A methionine lay on a helical face of the flagellar protein FliT from Spongiibacteraceae, its flexible, nonpolar side chain next to a leucine in a site otherwise rich in charged residues. This face was the target for a series of nanobody (VHH) variants. All structures and binding effects described here were computed, and none was measured.

The target sequence: MSIEILRNAEVLGARERELRDILLMSENIQHLAENNDWAEAVAEQYRRRALMDTFFAKDCAPSESQQVAEVIEAVLNIDQQVTNVLYQQRSSMLTDANQSRQNVRNVDAYLSHSVS

The starting nanobody: QLQLVESGGGLVQAGGSLRLSCTASGFTNSMGWFRQGPGKEREFVASINVSSGITYYADSVKGRFTISRDNAKNTLYLQMNSLKSEDTAVYYCATTKKYVWEYDKPESYLYWGKGTRVTVSS

Structure prediction before any mutation:
Amino acid sequence: MSIEILRNAEVLGARERELRDILLMSENIQHLAENNDWAEAVAEQYRRRALMDTFFAKDCAPSESQQVAEVIEAVLNIDQQVTNVLYQQRSSMLTDANQSRQNVRNVDAYLSHSVS
Amino acid sequence: QLQLVESGGGLVQAGGSLRLSCTASGFTNSMGWFRQGPGKEREFVASINVSSGITYYADSVKGRFTISRDNAKNTLYLQMNSLKSEDTAVYYCATTKKYVWEYDKPESYLYWGKGTRVTVSS
Repeated sequence: MSIEILRNAEVLGARERELRDILLMSENIQHLAENNDWAEAVAEQYRRRALMDTFFAKDCAPSESQQVAEVIEAVLNIDQQVTNVLYQQRSSMLTDANQSRQNVRNVDAYLSHSVS
Repeated sequence: QLQLVESGGGLVQAGGSLRLSCTASGFTNSMGWFRQGPGKEREFVASINVSSGITYYADSVKGRFTISRDNAKNTLYLQMNSLKSEDTAVYYCATTKKYVWEYDKPESYLYWGKGTRVTVSS
């Protein structure tokens, strides 16, 4: 079953529903990260881990192995994208901090020349 | 905090249509509509997962109601067609930032609107 079929299916067995929940939680983590809501993204990661622990505590049937592999690949790709967003936002925050320090120095210099 | 602003309720004849709107003041992941009729418990109507677009409907409204969302406006819509007297209720918009798999449970949602009244006359 493709990821799109899993996402949109109206009828799912319990195992398939757990897999869809893991996938959709992963997409929500990415969405929260992209919206700079890291507190909720971290909280959602803990909720996803609990669901993944529950899912993988049960034996994987041979008939579901391909579907499980596809979902895991999608989750790993999402996690990589979240990591990329984190580094982009960290870099942007560092740039903003440097800009703020430079602005303070510029104001000090300007005021020193103006106070005479 | 997250604020929900609802509109679109009113009086309508049976067989008629109404469109409800709910605008969230911030980011949300799951949004839904619940309703409470006279002397009844609050019940699930419809929901949408924002990031995936997946929708869910109570059996009593399937084929008559359509939930949709304008992602740019963070606004949720409920198009209600073929209205019946049993659809008379106060309709509540609800949302949460977390992924919701128990989409039909009110306790899954952290933020709630004040409700808008829909009255369907015979």

Residues are numbered sequentially along each chain, without an antibody numbering scheme. In the starting model, binder Y99 lay against that methionine, M25, and against target L24 and D21. It formed a hydrogen bond to D21 and a backbone hydrogen bond with target E44. Binder K97 made a salt bridge with target D37 and a backbone hydrogen bond with N28, and it also touched E40. Elsewhere, binder F27 rested on target H31 and L32, while binder N29, I54, K98 and W101 met target N28, R7, R47 and M25, respectively. Each variant was made from the running best, initially the starting design, and compared with it.

In round 1, the binder mutation K97R was predicted to weaken binding greatly. The lysine had paired with target D37 and lain along E40, whereas the arginine variant could not be placed reliably on the target. Since the charge was preserved, the position probably also depended on lysine's reach or its compact ammonium tip. K97 was retained.

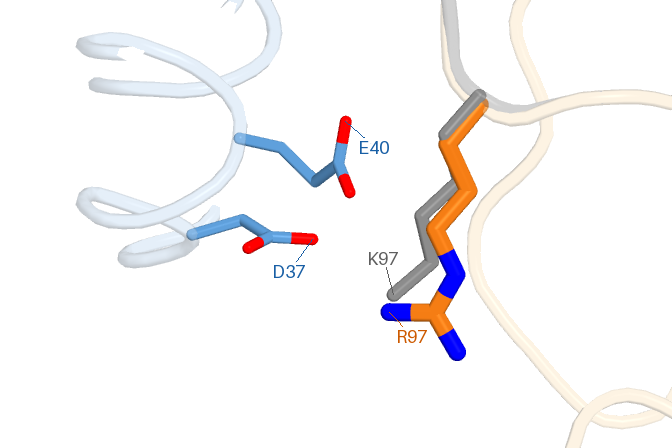
K97R is laid onto the earlier pose, with the old side chain gray, the new one orange, and target D37 and E40 blue. The close-ups each come from a single predicted structure, whose polar contacts are dashed; only those that persist from model to model count as bonds in the text.

Round 2 combined S52E with K97S, and the pair was predicted to weaken binding severely. No dependable complex emerged. Binder S52 had only grazed target R7 and L24, while a serine at 97 could not reproduce the salt bridge to D37. That loss was a plausible cause, but the mutations were not tested apart, and both were dropped.

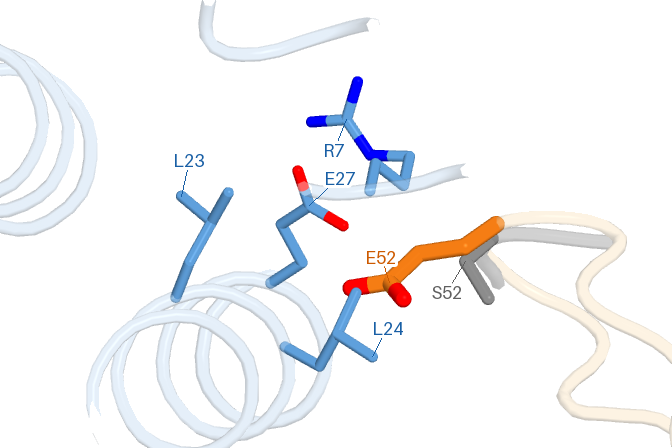
S52E is superimposed on the earlier pose beside target R7, L23, L24 and E27.

Y99F, in round 3, was predicted to weaken binding sharply. Phenylalanine offered the same ring for target L24 and M25 but lacked a hydroxyl to donate to D21, and the binder's placement became uncertain. So large an effect from removing an oxygen suggested that the hydrogen bond helped to anchor the loop. Tyrosine stayed.

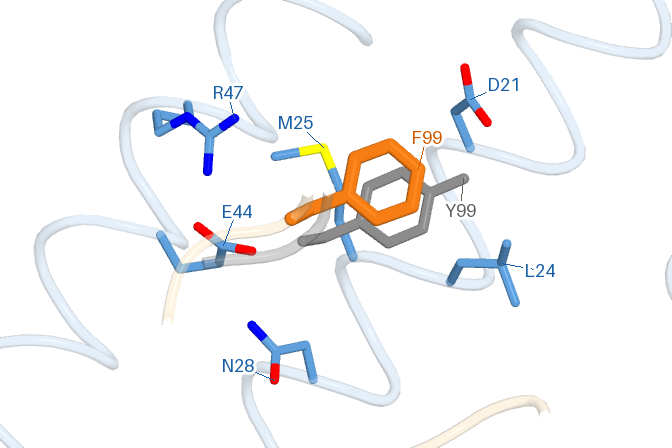
Y99F is shown among target D21, L24, M25 and E44.

Round 4 tried Y99D, which was predicted to weaken binding greatly and was set aside. The variant had no well-defined bound position. Aspartate removed the ring that had covered target L24 and M25, and it presumably also brought a negative charge unfavorably close to D21 and E44.

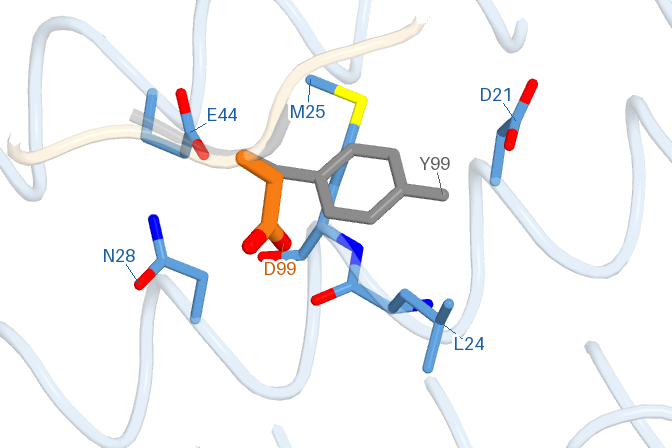
Y99D is overlaid on the earlier pose near target D21, L24, M25 and E44.

The mutation in round 5, K98R, was predicted to strengthen binding. Lysine had simply leaned on target R47. Arginine kept that contact and added a salt bridge to target E40, while binder W101 gained contact with L51. The new ion pair and packing apparently outweighed the nearby positive charge of R47, and this variant became the running best.

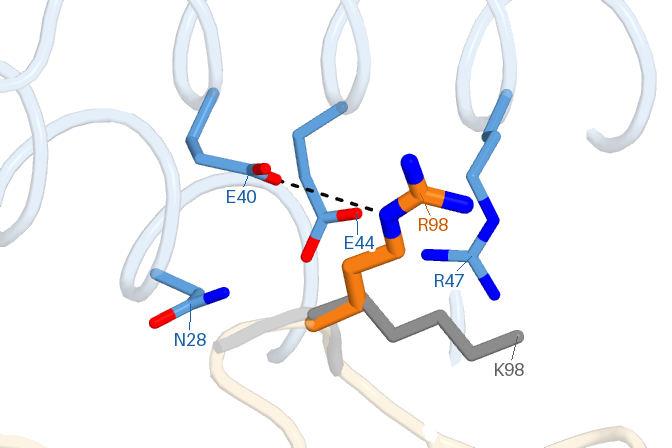
K98R appears with target N28, E40, E44 and R47.

Together, F27P and N29H were predicted in round 6 to weaken binding by a wide margin. Binder H29 stayed against target N28 and added a hydrogen bond, but P27 only brushed H31 and N35, where phenylalanine had covered H31 and L32. Binder R98 also lost its bridge to target E40, and W101 left D21 and L51. Proline's small ring and constrained backbone may have unseated the binder, although histidine could have contributed. Neither was kept.

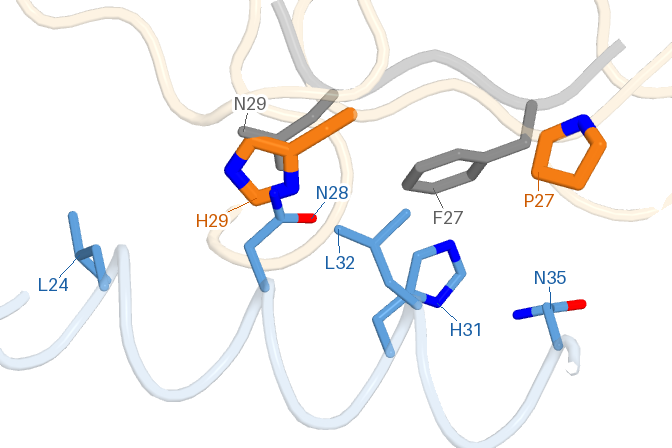
F27P and N29H are drawn beside target N28, H31, L32 and N35.

With S52T in round 7, predicted binding was essentially unchanged. In the running best, binder S52 rested against target L24, and threonine did the same. A hydrogen bond appeared between binder N29 and target N28 without evident benefit. The extra methyl group seemed merely tolerated, and serine remained.

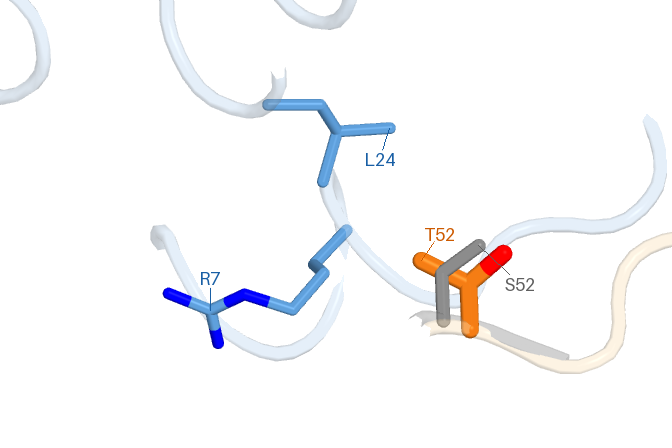
S52T is shown next to target R7 and L24.

Round 8 introduced Y99S, predicted to weaken binding drastically. No reliable arrangement of the complex was found. Serine retained a hydroxyl, but probably held it too near the backbone to reach target D21, and it offered little surface to L24 and M25. The running best stood.

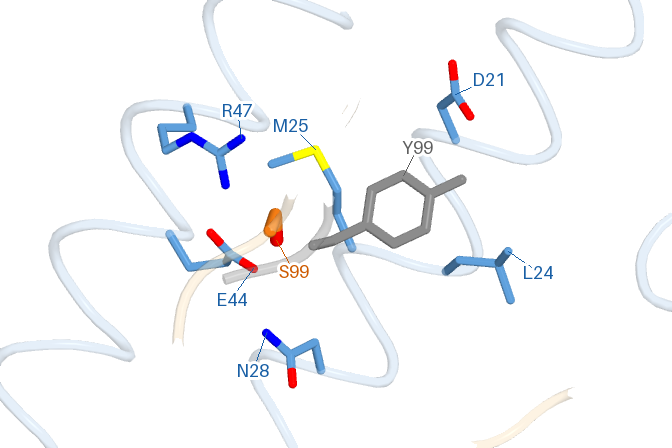
Y99S is laid onto the earlier pose among target D21, L24, M25 and E44.

The combination of F27H and R98L in round 9 was predicted to weaken binding greatly, and it was discarded. Histidine put a more polar ring where phenylalanine had met target H31 and L32, and leucine could not form a salt bridge with E40. With the bound geometry uncertain, the share of each mutation could not be judged.

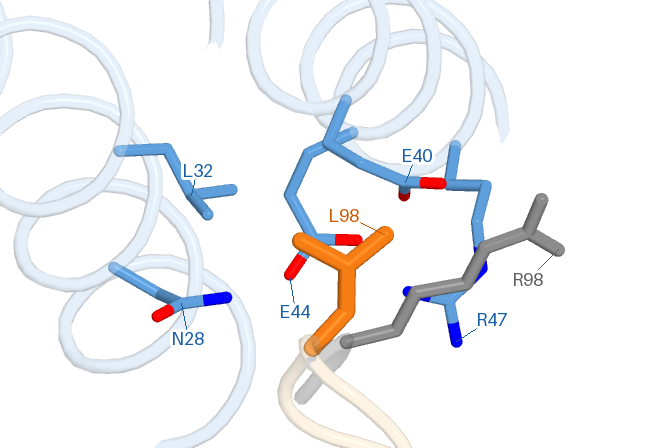
R98L is superimposed on the earlier pose near target E40, E44 and R47.

W101P left predicted binding about level in round 10. The tryptophan had spread across target D21, M25, R47 and L51, whereas proline touched only D21. The contacts alone did not explain this tolerance. Perhaps the indole contributed little, or a stiffer loop made up for its removal. The running best kept W101.

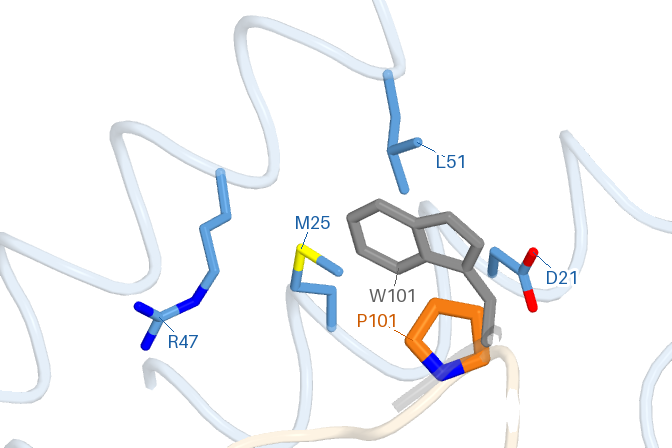
W101P appears with target D21, M25, R47 and L51.

In round 11, Y99A was predicted to weaken binding severely and was not adopted. A methyl group could neither hydrogen-bond to target D21 nor replace the ring over L24 and M25. The binder found no settled position, suggesting that the backbone hydrogen bonds this residue had shared with target E44 and R47 were insufficient alone.

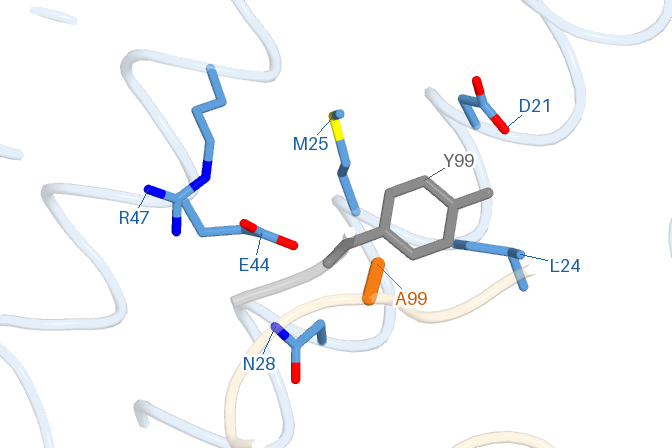
Y99A is shown with target D21, L24, M25, E44 and R47.

Round 12 tested I54L, with no appreciable change in predicted binding. Binder I54 by then lay against target R20, and leucine preserved that contact, as might be expected of a nonpolar isomer. Binder N29 gained a hydrogen bond to target N28, but the running best was not displaced.

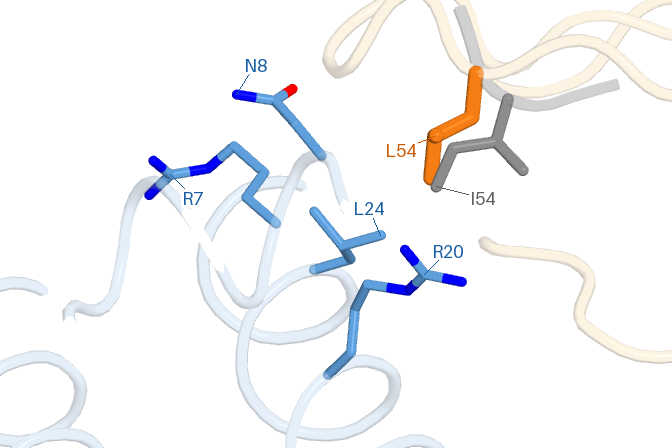
I54L is drawn beside target R7, N8, R20 and L24.

S51Y, the mutation of round 13, was predicted to strengthen binding. Serine had made no lasting contact with the target, but tyrosine reached H31, and binder N29 formed a hydrogen bond to target N28. That bond had appeared in rounds 7 and 12 without a gain, so the added aromatic packing was the likelier cause. Y51 joined R98 in the running best.

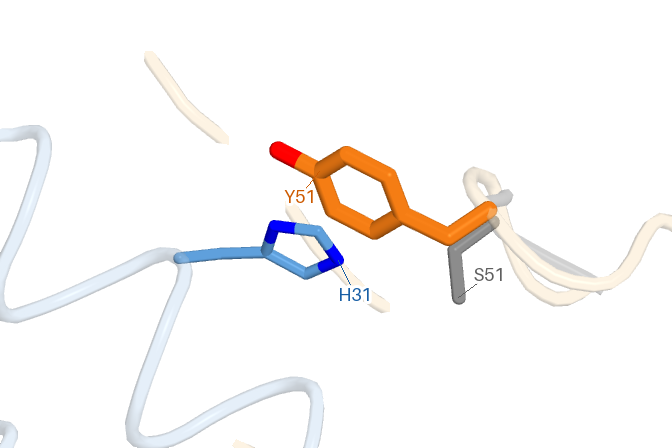
S51Y is shown with target H31.

In round 14, N29S was predicted to weaken binding. Serine still hydrogen-bonded to target N28 but no longer nestled against it. Binder Y51 picked up packing and a hydrogen bond there, yet binder S52, I54 and R98 lost their respective interactions with target L24, R20 and E40. The shorter side chain may have let the binder shift at the expense of more distant contacts. N29 was kept.

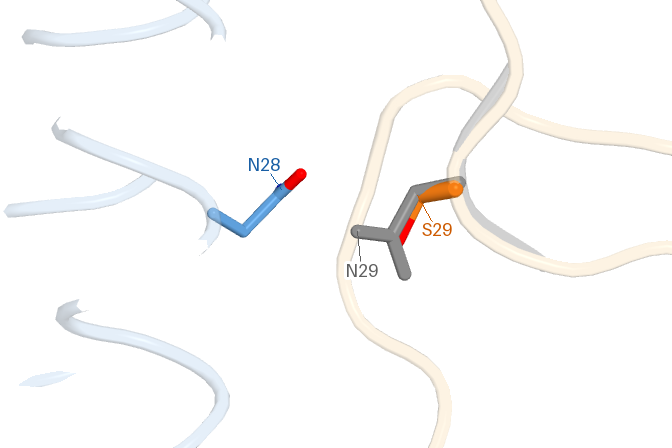
N29S appears beside target N28.

Round 15 returned to I54L, now alongside Y51, and predicted binding remained much the same. Either side chain rested on target R20, which suggested that this contact was indifferent to where the chain branched. Isoleucine stayed in place.

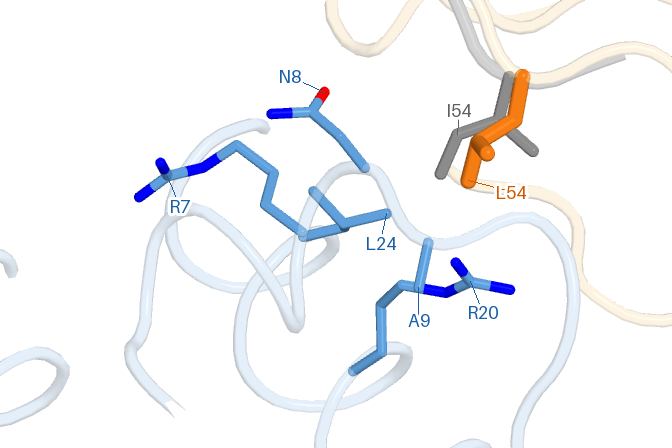
I54L is shown near target R7, N8, A9, R20 and L24.

K97Y was predicted in round 16 to weaken binding greatly, and it was rejected. A bulky, neutral ring could not replace the ion pair with target D37, and no trustworthy complex was obtained. Taken with the arginine and serine variants, this pointed to a need for both the charge and the slender shape of lysine.

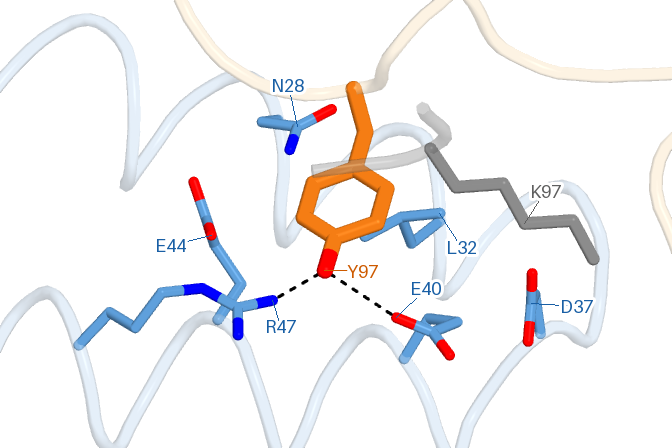
K97Y is drawn among target N28, L32, D37 and E40.

Round 17 brought Y99Q, which was predicted to weaken binding sharply. Glutamine still lay on target L24 and M25 and preserved the backbone hydrogen bonds with E44 and R47. However, it neither touched nor bonded to D21, and binder S52 and I54 came away from target L24 and R20. A polar tip apparently did little unless it reached the aspartate, and Y99 remained.

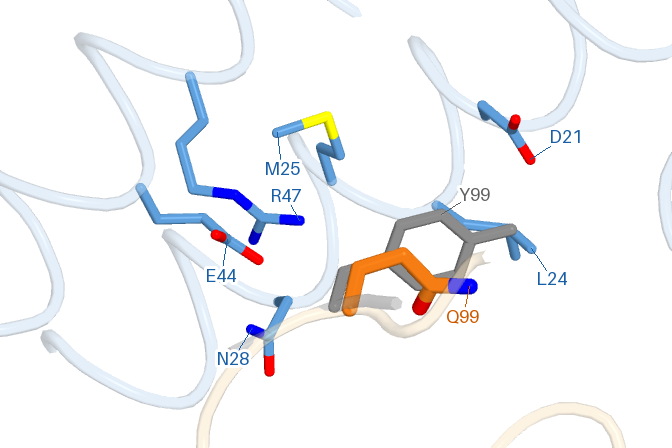
Y99Q appears among target D21, L24, M25, E44 and R47.

In round 18, R98S and W101R were jointly predicted to strengthen binding. Binder S98 gave up the bridge to target E40 and only skimmed the surface, but it also removed a positive charge from beside R47. Binder R101 lost the tryptophan's contacts with target M25 and R47, kept those with D21 and L51, and formed a salt bridge to D21. Binder K97 also regained contact with E40. Moving the charge may have provided an ion pair with less repulsion, though neither mutation could be credited alone. Both entered the running best.

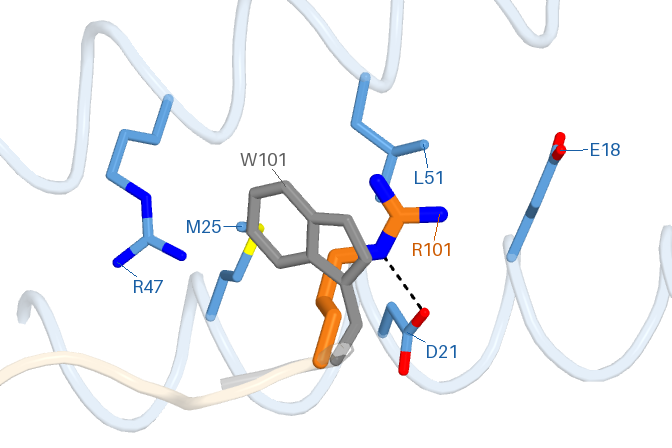
W101R is shown with target E18, D21, M25, R47 and L51.

N29T and Y99M, paired in round 19, were predicted to weaken binding greatly. Methionine preserved the packing against target D21, L24 and M25 but lost the hydrogen bond to D21. Threonine likewise touched target N28 without bonding to it. Binder Y51 gained contacts with target E27 and N28, including a hydrogen bond to the latter, while I54 left R20. The result fitted the other substitutions at 99, although N29T may have shared the cost. Neither was carried forward.

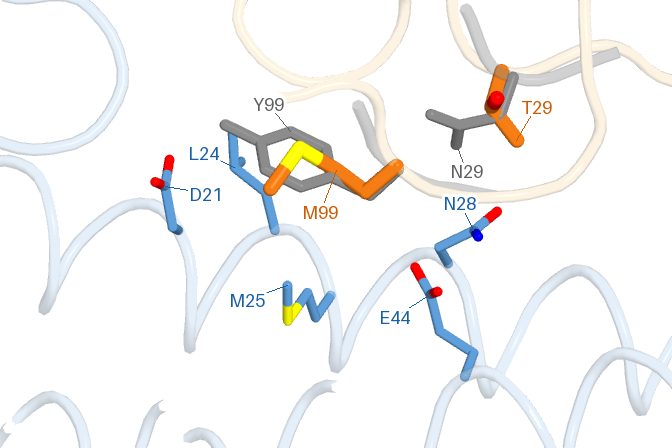
Y99M and N29T are drawn with target D21, L24, M25, N28 and E44.

The best design overall was that of round 18, which differed from the start by S51Y, K98S and W101R. It was predicted to bind far better than the starting nanobody, and its interface was modelled with confidence.

Its sequence: QLQLVESGGGLVQAGGSLRLSCTASGFTNSMGWFRQGPGKEREFVASINVYSGITYYADSVKGRFTISRDNAKNTLYLQMNSLKSEDTAVYYCATTKSYVREYDKPESYLYWGKGTRVTVSS

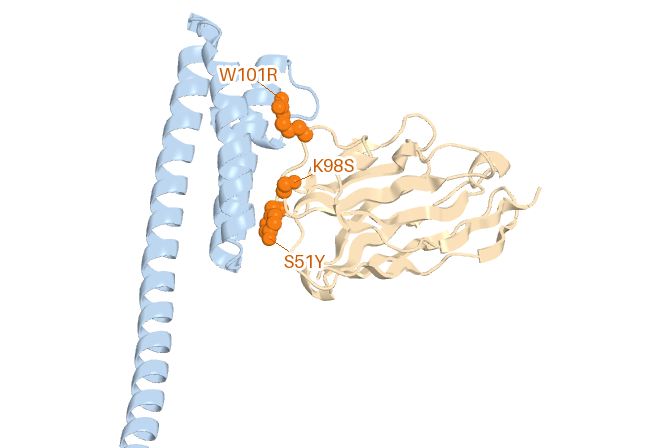
The whole final complex is shown with the target pale blue, the binder pale orange, and side chains that differ from the start as orange spheres.

Against this face of FliT, the predictions favored a binder built around Y99 and K97. Tyrosine supplied a ring for target L24 and M25 together with a hydroxyl for D21, and no aromatic, polar, acidic or small replacement tried came close. Lysine supplied a slim, positive partner for target D37, a role that even arginine did not fill.

Around this core, the predictions favored an aromatic side chain at binder position 51 against target H31, and asparagine at 29 to both pack on and hydrogen-bond to N28. They also favored arginine at 101, paired with target D21, in combination with a small, neutral serine at 98. Phenylalanine at 27 appeared to suit target H31, L32 and N35, although it was changed only in double mutants. Binder positions 52 and 54 accepted conservative substitutions, and the hydrogen bond from binder Y56 to target R17 went untested. The changes to avoid were replacing Y99 or K97, even with a close chemical relative, shortening N29 and, less certainly, giving up the nonpolar ring of F27.